Target, a DUF2267 domain-containing protein from Marinobacter: MQSSINIVDHNIKTINTWLNDISNELDGIGEEEAWARLKAVLQTLRDRITVTEAADFAAQLPIIVRGLYFEGWHPAETPHKWRDRADYMDAFNHKLEGEANGEETLKAVLRVLDRHLDSNELIQIKEMHPKELWDLWPQ

Starting nanobody (VHH): EVQLVESGGGLVQPGRSLTLSCAASGSTISNYFMGWYRQAPGKQRELVAAIILLLTAYADSVKGRFTISRDNAKNSIYLQMNSLRPEDTALYYCARSSIVSLEPDYWGQGTQVTVSS

Folding the sequences together gives this model.
């Protein structure tokens, strides 16, 4: 056996599953593109909710995903008060660093999150958002 | 182009410490699986320590003695090696893997560590 580090292997397989699911939802995009989109969605959710809610959500994430979620976090500046759908989508699209269909990307990643996380946790995050955004979450 | 440059190797007595450094250029390392590998004469290359975001892991033979760390500002990883033993003698490599594979896609040239009286 080349390595006895089973925890690393398990966590790599977990993130691979998530990235493959995202790739499939988005017409076969590459792994680095899937990673960037996962990052953008997670960090947008993190920045829109209270510090307590962000910490509770993070506890449900696999450790590699949790690390991505926490990278660059400035909790004293949260929650960001994006006043309507346009403000929210502008903030999200900015994190995507380019022209992309932001709503399709956000919906796709949220579907993957719903597949892998406790549905009650994702619903709680959804309910912290204004109702005009709720159609972005899976039904 | 991604380049990885190891440094800090040398000849040391058993029980002493060394710190290895790996400086990366051409790409950030902050979201990649980074690892230290070693290859002793006549042996296969083995993973010694790995880091990806919040996760660190170690081979059983070095756990408690070696510590991997990352400095994103310097785009570097480090291996602190304490309580060195003659069996730690090897060529030590820094390597980067994509987040979906344990197989490295970039390797450094290696730095020699020799633990001997």
């Amino acid at each position: 056996m080349q390595s006895s580090i089973n925890i690393v292997d398990h966590n790599i397989k977990t993130i691979n599953t998530w990235l493959n699911d995202i790739s499939n939802e988005l017409d076969g995009i590459g792994e680095e593109e899937a990673w960037a989109r996962l990052k953008a969605v997670l960090q947008t959710l993190r920045d829109r909710i209270t510090v307590t809610e962000a910490a509770d959500f993070a506890a449900q994430l696999p450790i590699i995903v949790r690390g991505l979620y926490f990278e660059g976090w400035h909790p004293a500046e949260t929650p960001h008060k994006w006043r309507d759908r346009a403000d929210y989508m502008d903030a999200f699209n900015h994190k995507l660093e380019g022209e992309a269909n932001g709503e399709e990307t956000l919906k796709a990643v949220l579907r993957v999150l719903d597949r892998h996380l406790d549905s009650n946790e994702l619903i709680q995050i959804k309910e912290m958002h204004p109702k005009e955004l709720w159609d972005l979450w899976p039904q | 182009e991604v380049q990885l440059v190891e440094s800090g190797g040398g000849l040391v007595q058993p029980g002493r410490s060394l710190t290895l450094s790996c400086a990366a250029s051409g790409s950030t390392i902050s979201n990649y699986f980074m690892g230290w590998y070693r290859q002793a004469p006549g042996k296969q290359r083995e993973l010694v320590a790995a880091i990806i975001l919040l996760l660190t892991a170690y081979a059983d033979s070095v756990k408690g003695r070696f510590t991997i760390s990352r400095d994103n500002a310097k785009n570097s990883i480090y291996l602190q090696m304490n309580s060195l033993r003659p069996e730690d003698t090897a060529l030590y490599y820094c390597a980067r893997s994509s987040i979906v594979s344990l197989e490295p896609d970039y390797w450094g040239q290696g730095t020699q560590v020799t633990v001997s009286s």

The site is mostly helical. It combines the target's hydrophobic I5, V8, I12, W35, I63 and I64 with the small G67 and the acidic E31, E32 and E71. The nanobody's CDR2 lies over target I64 and G67, while its CDR3 reaches target N16 and W35. Numbering is sequential along each chain, with no antibody scheme. All structures and binding outcomes here are computed, and none is measured. Each mutant is compared with its parent, the best design so far.

The first mutant combines N31->D in CDR1, A57->G in CDR2 and V100->A in CDR3. In the parent, N31 touches target W35, A57 meets target I5 and V8, and V100 contacts target N16 and E31. The set is expected to enhance affinity and is kept. D31 adds a hydrogen bond to target W35 and a salt bridge to target K39, G57 loosens its contacts, and A100 moves a backbone hydrogen bond from target N16 to E31. The new polar pairing may help, though no change is isolated.

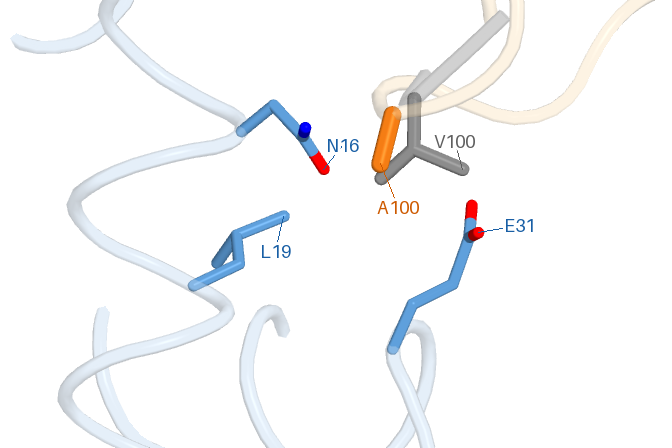
V100->A beside target N16, L19 and E31, with the old side chain gray, the new one orange and target residues blue. These views use one predicted model apiece and draw its polar contacts as dashes; only those that persist from model to model count as bonds in the text.

F33->W in CDR1 comes with A100->M. F33 rests on target V8 and I12, and A100 contacts target N16 and E31. Predicted affinity is enhanced, and both changes carry forward. W33 also reaches target I64 and M100 reaches target L19, so the larger side chains may bury more hydrophobic surface.

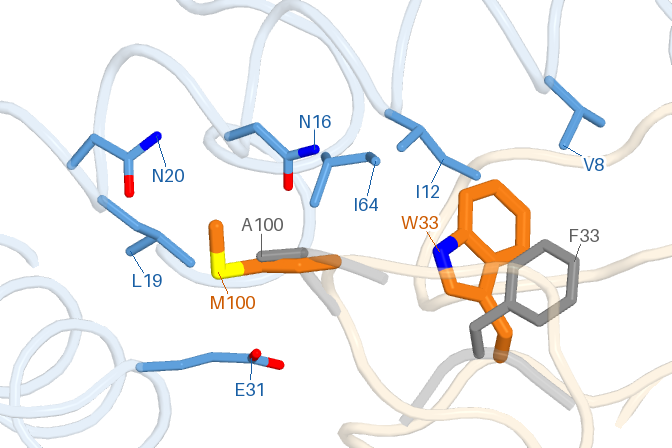
A100->M and F33->W among target V8, I12, N16, L19, E31 and I64.

W33->D and L53->F replace the tryptophan on target V8, I12 and I64 and a CDR2 leucine on target W35, G67 and L68. The pair is expected to reduce affinity greatly. The mutant cannot be placed reliably, so its contacts are unknown. A charge facing hydrophobic residues is one plausible cause.

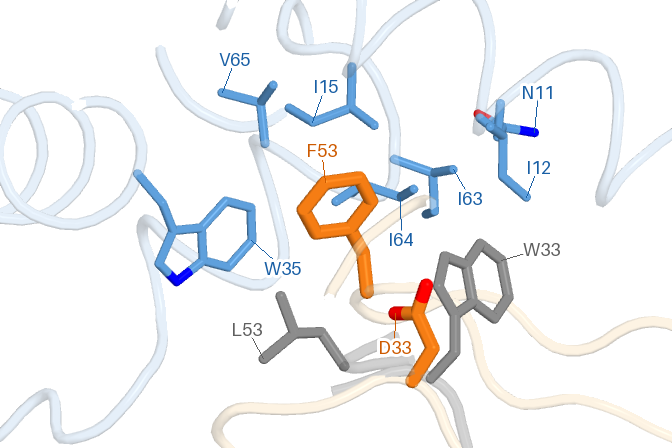
L53->F and W33->D, laid onto the parent's pose, near target I12, W35 and I64.

D31->P, L53->Y and Y58->F are made together. D31 bonds to target W35 and K39, L53 lies on target W35, G67 and L68, and Y58 grazes target S4 and I5. Reduced affinity is expected. Y53 gains a hydrogen bond to target E71, but P31 loses both polar contacts and binder L54 leaves target R66 and G67. The losses probably outweigh the gain.

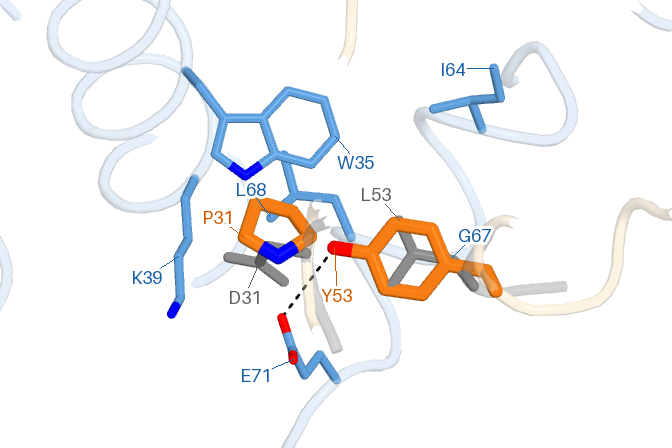
L53->Y and D31->P with target W35, K39, G67 and E71.

Y32->W alters a CDR1 residue that only brushes target E32, and L54->V a CDR2 residue seated on target I63, R66 and G67. Together they are expected to reduce affinity sharply. W32 now leans on target E32, but V54 hardly reaches target G67, suggesting that valine is too short for this patch.

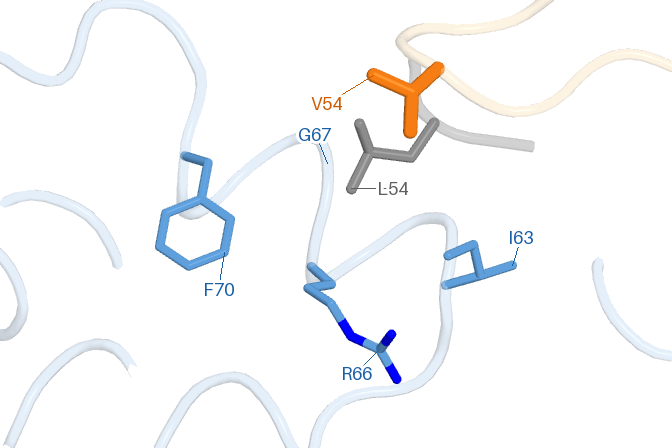
L54->V facing target I63, R66, G67 and F70.

W33->L is paired with T56->L. W33 covers target V8, I12 and I64, whereas T56 in CDR2 scarcely meets target I7. This mutant is expected to enhance affinity and becomes the parent. L33 keeps only target I12, and L56 stays peripheral. Binder L53 and L55 regain target I64 and V8 respectively, so a smaller residue 33 may let CDR2 settle closer.

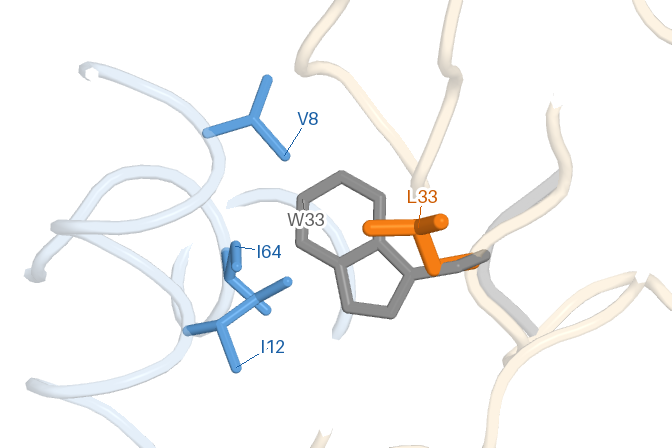
W33->L next to target V8, I12 and I64.

S30->D, L54->R and A59->H affect, in order, a hydrogen bond to target E71, packing on target I63, R66 and G67, and a contact with target Q2. The prediction is reduced affinity. D30 and H59 make only glancing contacts, and R54 finds no stable partner. Lost leucine packing and an acid near target E71 could both contribute.

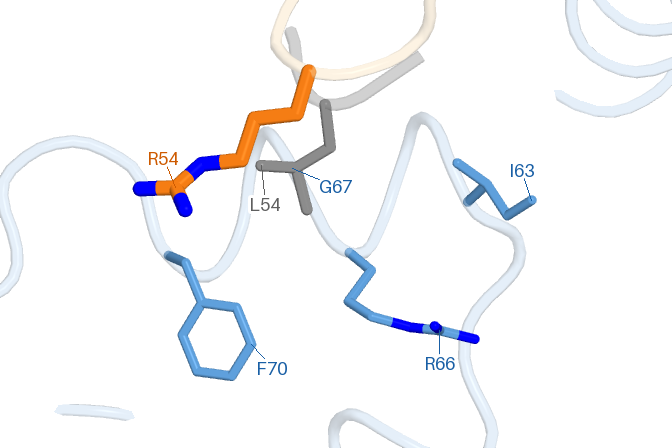
L54->R with target I63, R66, G67 and F70.

G57->A accompanies M100->L and S101->D in CDR3. G57 skims target S4, I5 and V8, and S101 skims target I12. M100 lies against target N16, L19 and E31, with a backbone hydrogen bond to N16. A large reduction in affinity is expected. A57 sits closer to target S4 and I5, but L100 retains only target E31 and D101 has no steady partner. Branched leucine may fit poorly where flexible methionine can adapt.

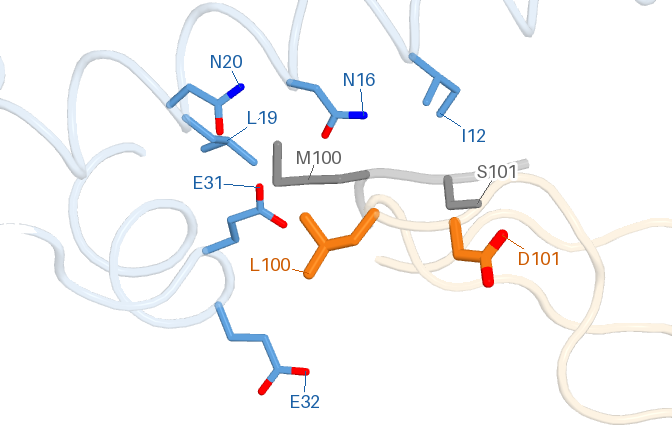
M100->L and S101->D near target I12, N16, L19 and E31.

Another mutant carries S30->D, Y58->F and L102->Y. S30 hydrogen-bonds to target E71, the Y58 backbone bonds to target S4, and L102 in CDR3 touches target D9 and I12. These changes are expected to reduce affinity. Y102 keeps the same partners, the F58 backbone bonds to target I5 instead, and D30 lies near the like-charged target E71. Repulsion in place of a hydrogen bond is a likely contributor.

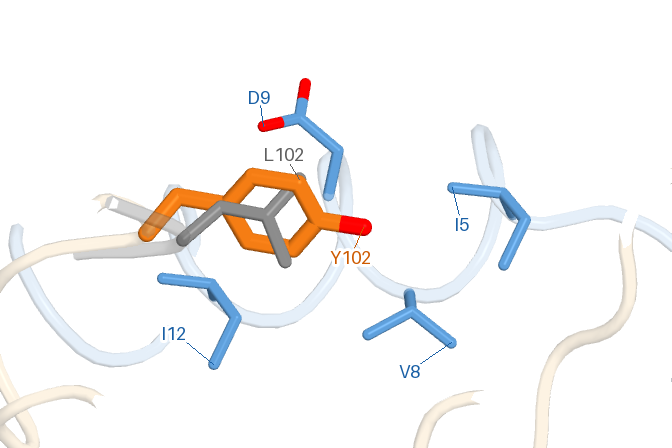
L102->Y alongside target I5, V8, D9 and I12.

I52->R and L53->I change CDR2 neighbours that both touch target I64, with L53 also on target W35, G67 and L68. Predicted affinity is strongly reduced. R52 reaches target W35, but I53 loses target I64 and binder L54 loses target I63 and R66. A charge in hydrophobic surroundings, or branching close to the backbone, may unsettle the loop.

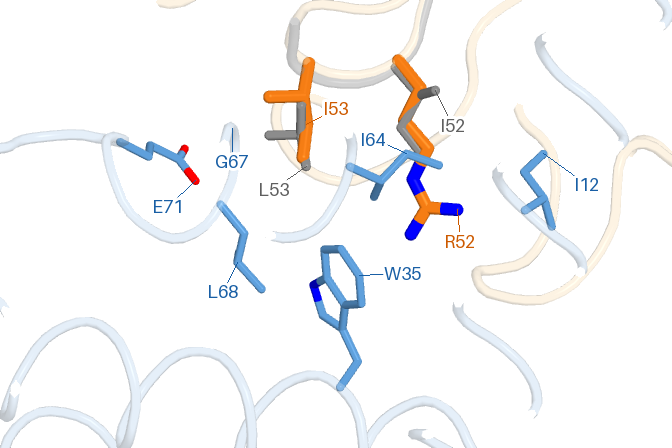
L53->I and I52->R among target W35, I64, G67 and L68.

I99->F is a single CDR3 change where isoleucine contacts target E32 and W35. It is expected to enhance affinity and is carried forward. F99 adds target E31, while neighbouring M100 gains target I15 and W35, although D31 loses its salt bridge. The broad ring probably fills this space better and helps seat the methionine.

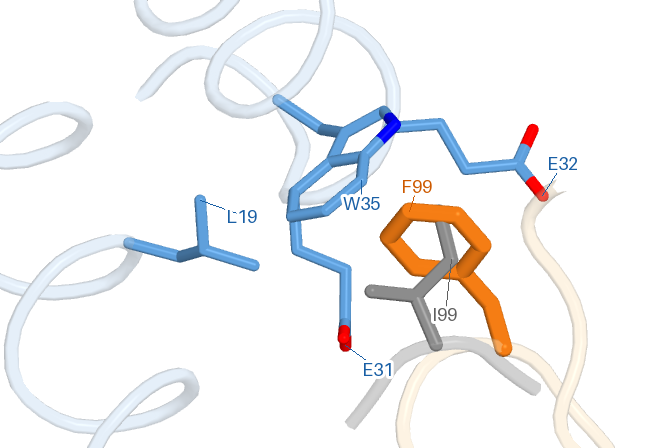
I99->F beside target L19, E31, E32 and W35.

G57->A is next combined with M100->P. G57 lightly touches target S4, I5 and V8, while M100 rests on target I15 and W35 and bonds through its backbone to target N16. Much reduced affinity is expected. A57 presses closer, but P100 meets only target N16 and E31, without the hydrogen bond. Proline's short, rigid ring and missing backbone NH may explain the loss.

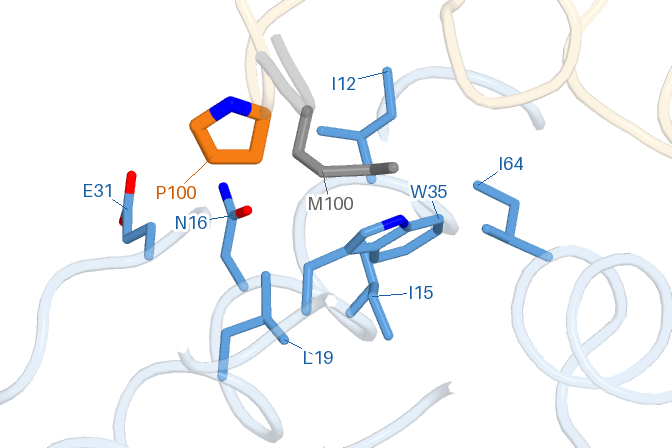
M100->P with target I15, N16, E31 and W35.

A50->L enlarges a CDR2 residue that just grazes target I5. Affinity is expected to stay about the same, and the parent is retained. L50 now contacts target I5 and V8, and the contacts do not explain why this brings no benefit.

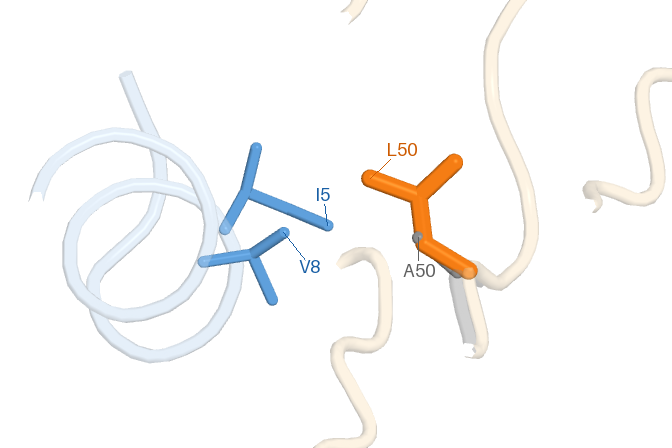
A50->L near target I5 and V8.

F99->M replaces the ring lying on target E31, E32 and W35. This change alone is expected to reduce affinity. M99 loses target E31, and M100 shifts from target I15 and W35 to N16 and L19, supporting the idea that the ring organizes its neighbour.

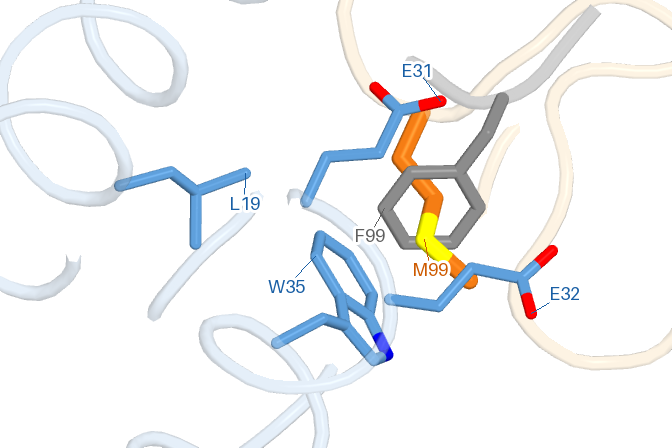
F99->M against target L19, E31, E32 and W35.

L54->I and F99->I put isoleucine where L54 touches target R66 and G67 and where F99 touches target E31, E32 and W35. The combination is expected to reduce affinity markedly. I54 trades target R66 for I63, I99 keeps only target W35, and M100 again leaves target I15 and W35. Losing the ring probably accounts for part of the drop.

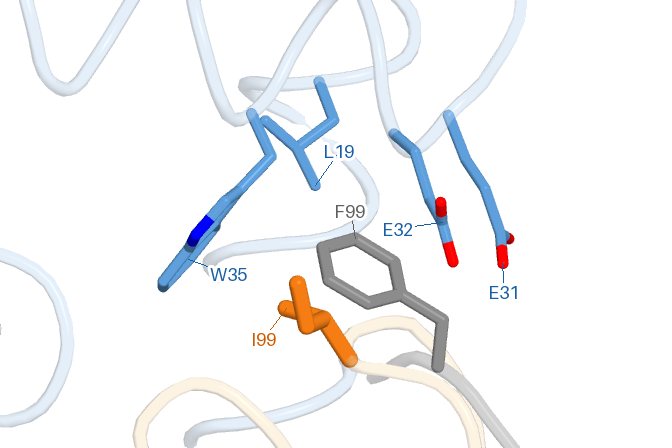
F99->I with target L19, E31, E32 and W35.

D31->G and F99->N alter the aspartate hydrogen-bonded to target W35 and the ring spanning target E31, E32 and W35. The expected result is greatly reduced affinity. G31 hardly meets target W35, N99 retains only that partner, and M100 moves off it. Thinner coverage of this tryptophan is a likely cause.

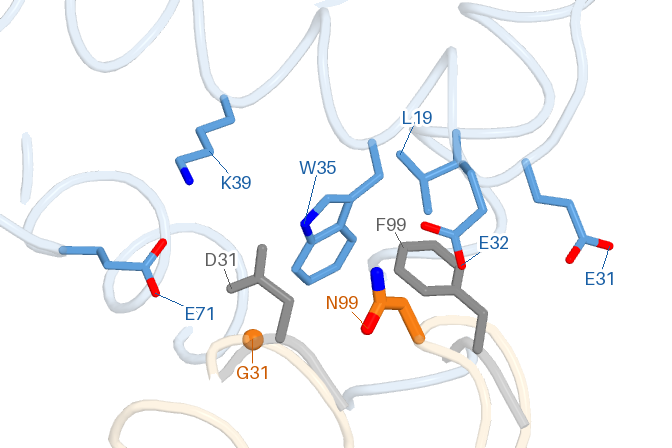
F99->N and D31->G around target E31, E32, W35 and K39.

The best design overall is the I99->F mutant, which is expected to enhance affinity greatly over the start. Its net changes are N31->D, F33->L, T56->L, A57->G, I99->F and V100->M.

Final sequence: EVQLVESGGGLVQPGRSLTLSCAASGSTISDYLMGWYRQAPGKQRELVAAIILLLLGYADSVKGRFTISRDNAKNSIYLQMNSLRPEDTALYYCARSSFMSLEPDYWGQGTQVTVSS

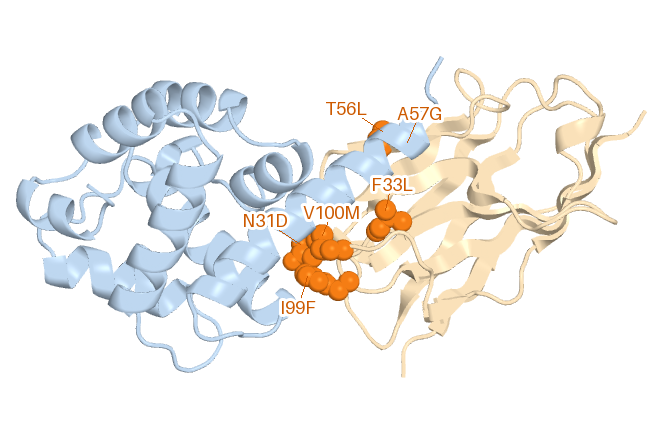
The final complex, with the target pale blue, the binder pale orange and side chains that differ from the start as orange spheres.

The predictions favor a binder that surrounds target W35 and covers the hydrophobic surface beside it. The clearest preference is an aromatic ring at binder position 99, where phenylalanine outranks isoleucine and methionine in single changes. Combined changes suggest a flexible M100 with its backbone hydrogen bond to target N16, a hydrogen-bonding D31, a medium-sized L33 and a small G57. In CDR2, the aliphatic I52, L53, L54 and L55 carry the interface around target I64 and G67. The predictions disfavor mutants with charge at binder positions 33, 52 or 54, an acid at 30 near target E71, replacements for L53 or L54, or leucine or proline at 100, though each of these appears only alongside other changes.